# Mutating an antibody Fv against a bacterial HNH endonuclease

Target, a bacterial HNH endonuclease (possibly one domain): MTTTTSDFRNELIRLLAKAQEFGFIAVDINAGQIHRRVGDYPGKDHRMPACCAAMLGTMTLDDEIVVQPPSGKGARLTIRYRLPRPPVK

Starting Fv, numbered sequentially along each chain: VH: QVQLVQSGAEVRKPGASVTVSCKTSGYTLTFFEMVWVRQAPGQGLEWMGVINPYKGKAYFAQKFKGRVTLTRDTSTSTVFMELSSLRSDDTAIYYCARGYLVIDDDLPYQYIDFWGQGTLVTVSS VL: DIVMTQSPLSLPVTPGEAASISCRSSQSLVNNQGLNALDWYLQKPGQSPQLLIYLASRRHTGVPHRFSGSGSGTEFTLKISRVEAEDVGVYYCMQSIEGRTFGQGTKVEIK

Modelled complex:
Amino acid sequence: MTTTTSDFRNELIRLLAKAQEFGFIAVDINAGQIHRRVGDYPGKDHRMPACCAAMLGTMTLDDEIVVQPPSGKGARLTIRYRLPRPPVK
Amino acid sequence: QVQLVQSGAEVRKPGASVTVSCKTSGYTLTFFEMVWVRQAPGQGLEWMGVINPYKGKAYFAQKFKGRVTLTRDTSTSTVFMELSSLRSDDTAIYYCARGYLVIDDDLPYQYIDFWGQGTLVTVSS
Amino acid sequence: DIVMTQSPLSLPVTPGEAASISCRSSQSLVNNQGLNALDWYLQKPGQSPQLLIYLASRRHTGVPHRFSGSGSGTEFTLKISRVEAEDVGVYYCMQSIEGRTFGQGTKVEIK
Repeated sequence: MTTTTSDFRNELIRLLAKAQEFGFIAVDINAGQIHRRVGDYPGKDHRMPACCAAMLGTMTLDDEIVVQPPSGKGARLTIRYRLPRPPVK
Repeated sequence: QVQLVQSGAEVRKPGASVTVSCKTSGYTLTFFEMVWVRQAPGQGLEWMGVINPYKGKAYFAQKFKGRVTLTRDTSTSTVFMELSSLRSDDTAIYYCARGYLVIDDDLPYQYIDFWGQGTLVTVSS
Repeated sequence: DIVMTQSPLSLPVTPGEAASISCRSSQSLVNNQGLNALDWYLQKPGQSPQLLIYLASRRHTGVPHRFSGSGSGTEFTLKISRVEAEDVGVYYCMQSIEGRTFGQGTKVEIK
């Protein structure tokens, strides 16, 4: 069973919650960091586009892209997330 | 490129106040805390306080409570440090510095990554 | 208030020698995640400070591998395996568990 977009989104939310709990007002998250924590990266079965989609899909208007890879979906994607996160709808 | 550019050197008499500005560029000011540190001539580094520029809330080292005010103007991406009731032993270089947030091994941590060039404040009669 | 004590305060070295700087805190610097909130900075002559090591042992981006940090709790060490001329300056440890407190500094200079 390969990793899914939901796996990446859940890991992202977990890291954001930890940073928020510490009282941070923002945190930078890198796609390679997320994918390595979820698994199957680096490797032939990696799902980096799904990881990036989860990260981009979690953004609000208060967040910023700090590093945008040429493809838009590479491991160098880095997003600065505003904290605290708005409540989940 | 993240840059912190501070206002120029100041000379004051004892009892006066001084304000040092710190203009940021290369990032949005409200994402990270701004730390203030001073260094008297020939001496070590001394933490003065920190401002959360998102909410404008500030915290100070006990030594400076009551004399230091930290404010920001998000429209100009600038943080201000005012030190009042100046004494000759307030002669120092004053630095602003950015608190950068990292997650390392799944653990969030803040360290100071960029420093302004420093502002010399001289207090003399 | 947390007191940070460095030793030695002055450290003359010959290029190529190893150097070791100690930092002791009056309280444990272990945070609620088990991490040591202790950072090392270098202030080169005429410059603003720059970060070398965070979390006691993590090298900041671009810091040469000759710099290493170790220790936990109340006792920490910065080592330079082979001092180069560009390493001269004043080294500070700093705690960030409660406010921030710098050590007195250790001046490293070529002798």

All structures here are computed, so every effect on binding is a prediction rather than a measurement.

## CDR-H1 and the surrounding loops

Step 1 mutates heavy phenylalanine 31 to glutamine. The original ring rests against target Ala26, Glu64, Arg80 and Arg82. Flag on this mutation: a large predicted affinity loss. No reliable complex emerges, probably because a flexible amide cannot replace the ring's broad nonpolar face. The starting design remains the baseline.

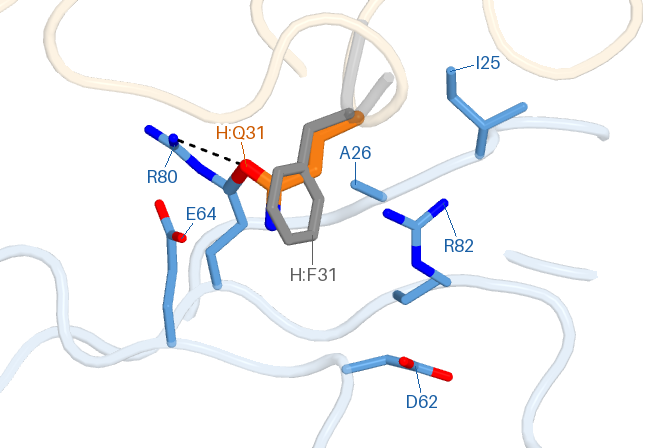
Heavy phenylalanine 31 (gray) to glutamine (orange), with target residues including Ala26, Glu64, Arg80 and Arg82 in blue. Each close-up shows one of several predicted models, with close polar atoms joined by dashes; a bond that most other predictions lack is treated as absent in the text.

Step 2 changes heavy asparagine 52 to isoleucine and light glutamine 33 to leucine. The old residues touch target Ile25 and Phe22, respectively. The variant's predicted binding falls far below the baseline's. Its placement is uncertain, so contacts cannot show which hydrophobic replacement is responsible.

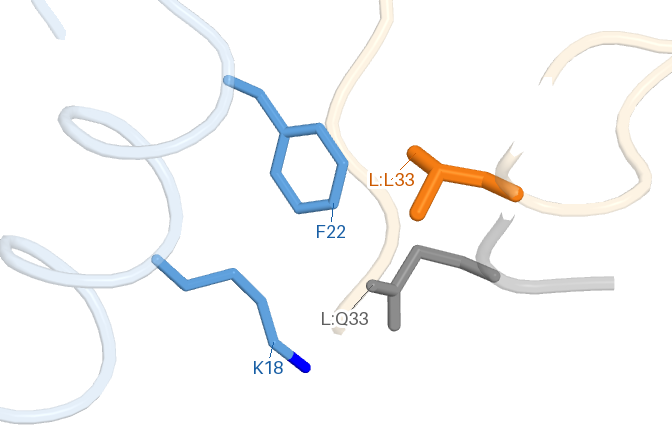
Light glutamine 33 to leucine, near target Lys18 and Phe22.

Step 3 takes heavy phenylalanine 31 to glutamate and heavy aspartate 105 to tryptophan. The ring lies against target Glu64 and its neighbors, while the aspartate grazes target Arg37. This pair is predicted to make a much poorer binder. No dependable pose results. Losing the ring and placing an acid near target Glu64 may both hurt, though the tryptophan could contribute.

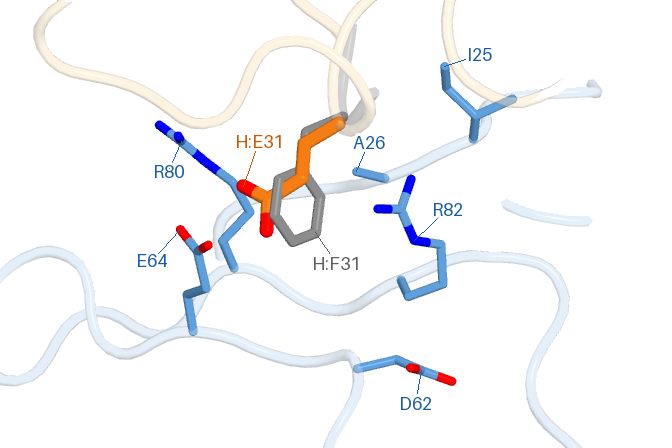
Heavy phenylalanine 31 to glutamate, overlaid on the earlier pose beside target Glu64, Arg80 and Arg82.

## CDR-H3 and the target helix

Step 4 mutates heavy tyrosine 100 to lysine and heavy proline 108 to methionine. The tyrosine contacts and hydrogen-bonds to target Asp28; the proline meets target Lys18, Ala19, Phe22 and Phe24. Flag on the pair: a predicted affinity gain, and both enter the baseline. Heavy Lys100 only brushes target Asp28, while heavy Met108 trades target Phe22 for Leu15. Its longer nonpolar side chain may suit the helix surface, but neither mutation is tested alone.

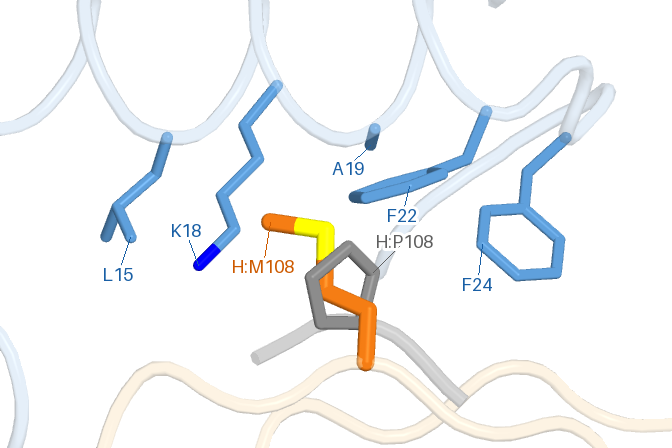
Heavy proline 108 to methionine, among target Leu15, Lys18, Ala19, Phe22 and Phe24.

## CDR-H1 at target Arg82

Step 5 changes heavy threonine 30 to leucine. The threonine hydrogen-bonds to target Arg82 through both backbone and side chain. In modeled binding, the variant greatly underperforms the baseline. Only the backbone bond survives, which suggests that the hydroxyl helps hold the arginine in place.

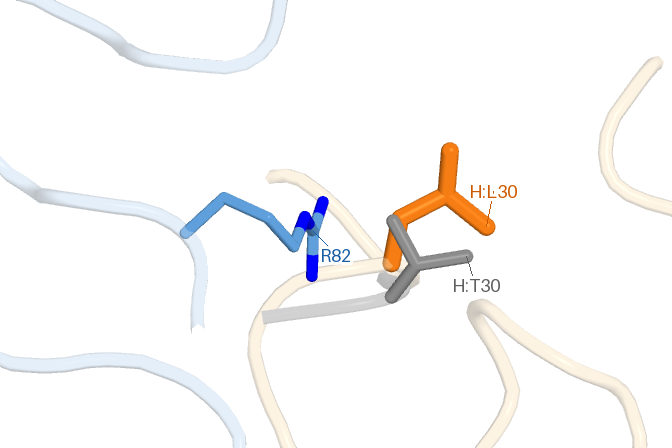
Heavy threonine 30 to leucine, beside target Arg82.

Step 6 takes heavy threonine 30 to arginine and light glutamine 33 to valine, replacing partners of target Arg82 and Phe22. The expected result is a far poorer binder than the baseline. No convincing complex forms. Putting a positive charge where a hydroxyl met target Arg82 is a plausible cause, although the valine's share is unknown.

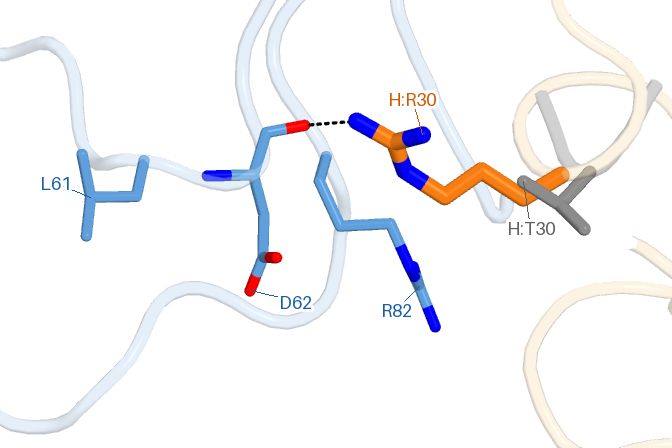
Heavy threonine 30 to arginine, near target Leu61, Asp62 and Arg82.

Step 7 mutates heavy phenylalanine 31 to methionine, at the site lined by target Ala26, Glu64, Arg80 and Arg82. Flag on this mutation: a steep drop in predicted affinity. Methionine reaches the same residues, so hydrophobic contact alone seems insufficient. A flat, rigid ring probably fits better against the arginines.

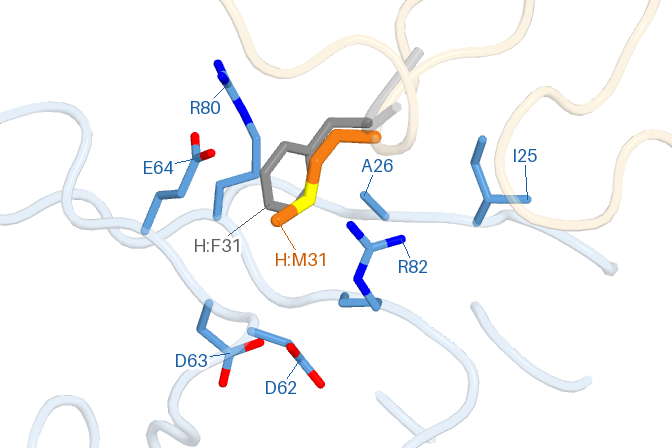
Heavy phenylalanine 31 to methionine, with target Ala26, Glu64, Arg80 and Arg82.

## CDR-H2 and its neighboring loops

Step 8 changes heavy lysine 55 to aspartate and returns heavy methionine 108 to proline. The lysine has no lasting target contact; the methionine touches target Leu15, Lys18, Ala19 and Phe24. Predicted binding parallels the baseline, which stays unchanged. Heavy Asp55 also lacks a steady partner, and the proline meets target Phe22 and Phe24. Methionine may therefore be dispensable, unless the aspartate offsets its loss.

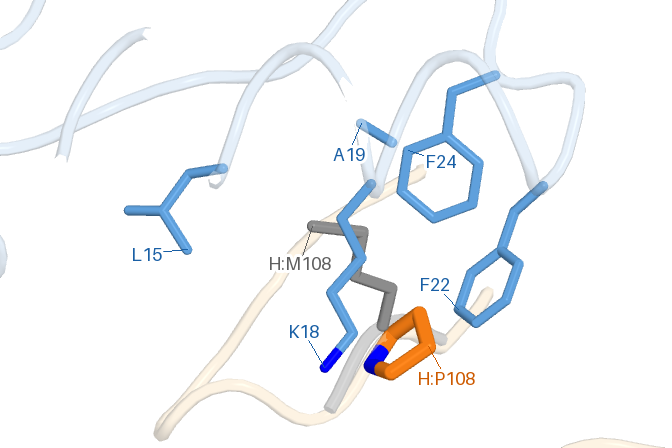
Heavy methionine 108 to proline, among target Leu15, Ala19, Phe22 and Phe24.

Step 9 takes heavy phenylalanine 32 to tyrosine and heavy tyrosine 54 to phenylalanine. These rings lean on target Arg80 and Arg82, respectively. Together the mutations give a much weaker predicted binder. Both contacts persist, and heavy Tyr32 even adds a hydrogen bond to target Arg80, so the contacts leave this loss unexplained.

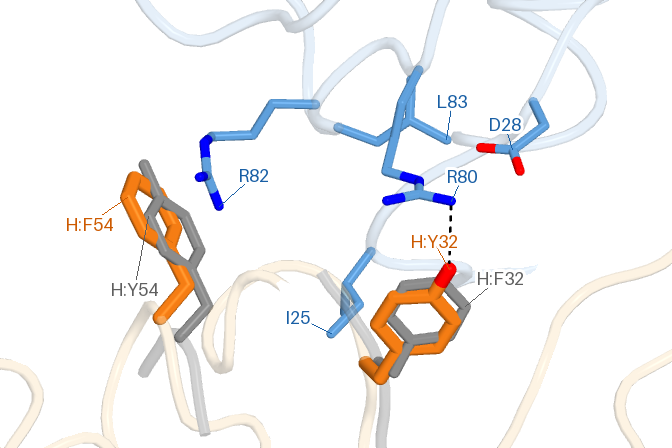
Heavy phenylalanine 32 to tyrosine and tyrosine 54 to phenylalanine, beside target Arg80 and Arg82.

Step 10 mutates heavy tyrosine 54 to arginine, replacing a ring that touches target Arg82. Flag on this mutation: little predicted change in affinity, and the baseline keeps tyrosine. Heavy Arg54 still lies against target Arg82 despite their like charges. The position appears permissive, which casts suspicion on heavy Tyr32 in step 9.

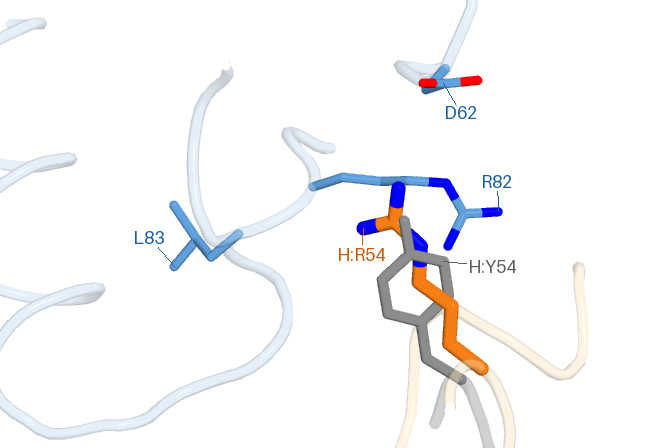
Heavy tyrosine 54 to arginine, near target Asp62, Arg82 and Leu83.

Step 11 changes heavy asparagine 52 to tyrosine and heavy tyrosine 54 to asparagine. The originals contact target Ile25 and Arg82, respectively. Computed binding trails the baseline by a wide margin, with no trustworthy pose. As in step 2, heavy Asn52 gives way to something bulkier, hinting at limited room, though neither step isolates it.

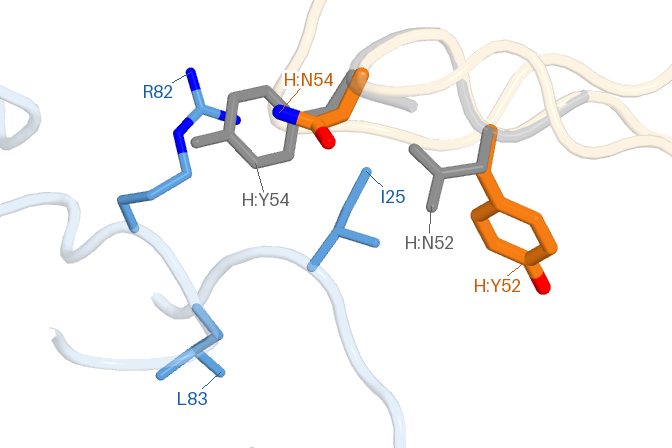
Heavy asparagine 52 to tyrosine and tyrosine 54 to asparagine, overlaid on the earlier pose near target Ile25 and Arg82.

## CDR-H1 along the target strands

Step 12 takes heavy phenylalanine 31 to tryptophan and heavy phenylalanine 32 to tyrosine. Both rings touch target Arg80, and the first also meets target Ala26, Glu64 and Arg82. The prediction is a far poorer binder. The complex cannot be placed with confidence, perhaps because the larger side chains crowd the strands.

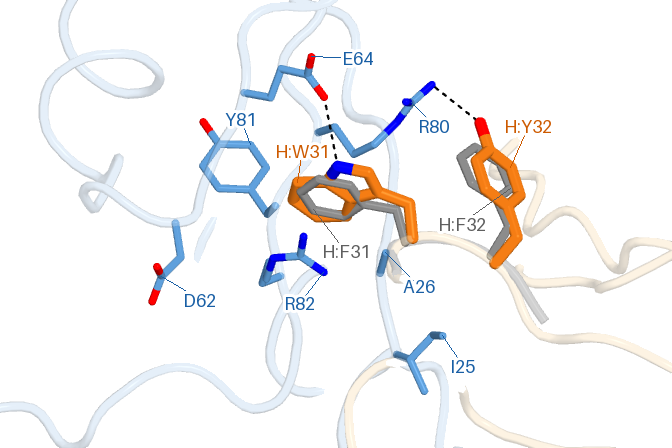
Heavy phenylalanine 31 to tryptophan and phenylalanine 32 to tyrosine, with target Glu64, Arg80 and Arg82.

Step 13 mutates heavy phenylalanine 31 to tyrosine, adding only a hydroxyl to the ring at that same site. Flag on this mutation: a large loss of modeled affinity. Heavy Tyr31 keeps the ring's contacts and hydrogen-bonds to the backbone of target Asp62. The contacts do not explain the drop; possibly the bond fails to repay the cost of burying a hydroxyl.

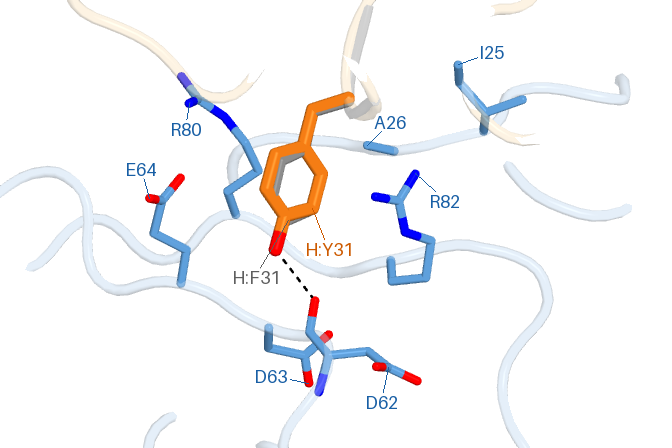
Heavy phenylalanine 31 to tyrosine, near target Asp62, Glu64, Arg80 and Arg82.

Step 14 changes heavy threonine 28 to serine and heavy phenylalanine 32 to alanine. The threonine hydrogen-bonds to target Glu64, and the ring rests on target Arg80. The variant's predicted binding badly underperforms the baseline, and its pose is unresolved. Serine retains a hydroxyl, making the missing ring the likelier, though unproven, cause.

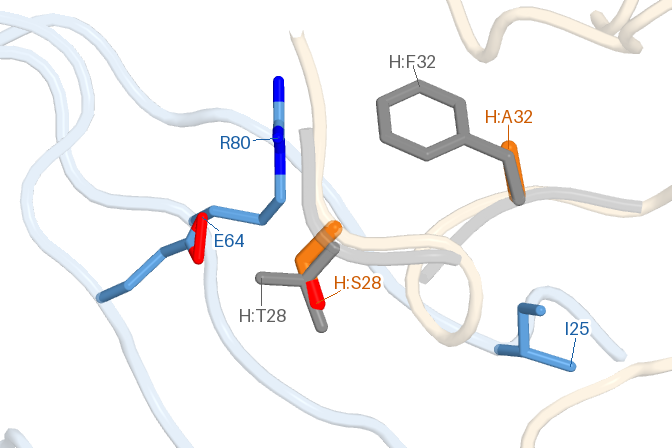
Heavy threonine 28 to serine and phenylalanine 32 to alanine, beside target Glu64 and Arg80.

## Around target Phe22 and Phe24

Step 15 takes heavy leucine 101 to serine. The leucine contacts target Phe24 and Val27. Serine here is predicted to make a better binder, and it joins the baseline. It keeps only the target Phe24 contact, but heavy Ile103 takes over target Leu15 from heavy Met108, and heavy Asp105 gains a salt bridge to target Arg37. The smaller residue probably lets CDR-H3 settle more favorably.

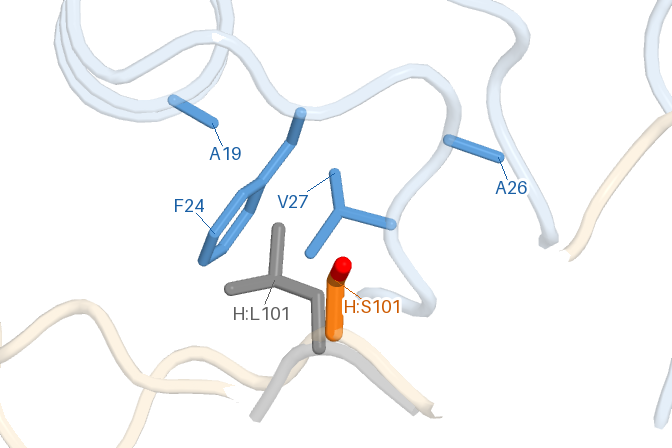
Heavy leucine 101 to serine, with target Ala19, Phe24, Ala26 and Val27.

Step 16 returns heavy serine 101 to leucine and mutates heavy leucine 107 to serine. The first residue touches target Phe24; the second has no persistent partner. Flag on the pair: a predicted affinity loss, so neither is kept. Heavy Leu101 regains target Val27, while heavy Ile103 loses target Leu15 and the heavy Asp105 salt bridge disappears. This reversal supports the reading of step 15, though heavy Ser107 may contribute.

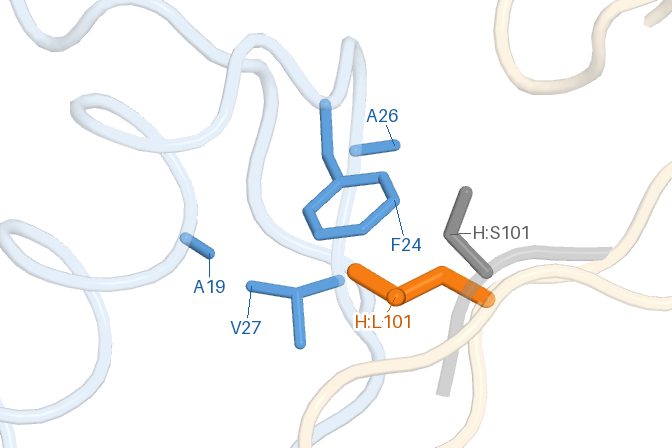
Heavy serine 101 to leucine, near target Phe24 and Val27.

Step 17 changes heavy tyrosine 54 to leucine and light glutamine 33 to tryptophan. The old residues meet target Arg82 and Phe22, respectively. Modeled binding roughly matches the baseline, and neither mutation carries forward. Both contacts remain, and light Trp33 also reaches target Glu21. Both sites seem tolerant, although opposing effects could cancel.

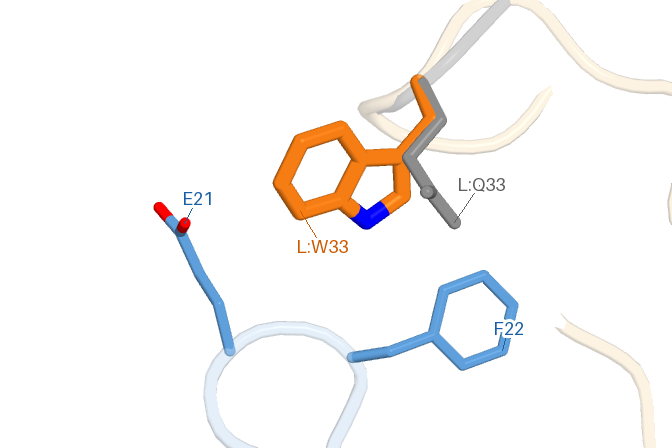
Light glutamine 33 to tryptophan beside target Glu21 and Phe22, with the old binder overlaid on the new pose.

Step 18 mutates heavy lysine 55 to asparagine and heavy tyrosine 109 to alanine. The lysine lacks a stable contact, and the tyrosine only skims target Phe24. The pair is expected to make a better binder, and both are kept. Neither new residue engages the target more closely, but heavy Gln110 now rests against target Phe24. Removing the adjacent ring may give it room, though the gain cannot be assigned to either mutation.

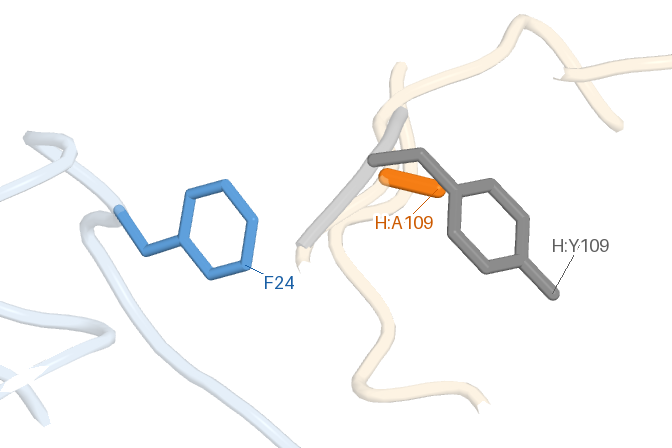
Heavy tyrosine 109 to alanine, beside target Phe24.

## The whole interface

The best design carries heavy Asn55, Lys100, Ser101, Met108 and Ala109, with the light chain unchanged. Its interface is confidently modeled, and its predicted binding is far better than the starting design's.

Final Fv: VH: QVQLVQSGAEVRKPGASVTVSCKTSGYTLTFFEMVWVRQAPGQGLEWMGVINPYNGKAYFAQKFKGRVTLTRDTSTSTVFMELSSLRSDDTAIYYCARGKSVIDDDLMAQYIDFWGQGTLVTVSS VL: DIVMTQSPLSLPVTPGEAASISCRSSQSLVNNQGLNALDWYLQKPGQSPQLLIYLASRRHTGVPHRFSGSGSGTEFTLKISRVEAEDVGVYYCMQSIEGRTFGQGTKVEIK

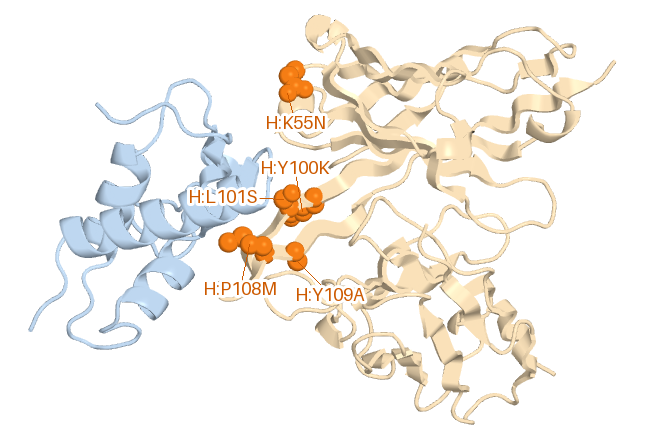
The final complex, with the target pale blue, the binder pale orange and the side chains that differ from the start as orange spheres.

On the target's strands, the predictions favor an intact CDR-H1. Heavy position 31 needs phenylalanine against target Ala26, Glu64, Arg80 and Arg82, where even methionine and tyrosine fare much worse. Heavy Thr30 supplies a hydroxyl for target Arg82. Heavy Phe32 and a small polar residue at heavy 52 also look worth keeping, although that evidence comes from paired mutations.

On the helical side, the predictions favor a small residue such as serine at heavy 101, with nonpolar contact from heavy Ile103 and methionine or proline at heavy 108. Heavy Lys100, Asn55 and Ala109 are supported only as members of pairs. Acidic residues complement the target's positive patch: heavy Asp105 pairs with target Arg37, and heavy Asp106, never mutated, with target Arg14, Lys18 and Arg37.

Heavy 54 and, less certainly, light 33 accept some variation without benefit. The predictions argue against reshaping the CDR-H1 rings or restoring leucine at heavy 101, and against assuming that an extra hydrogen bond means tighter binding.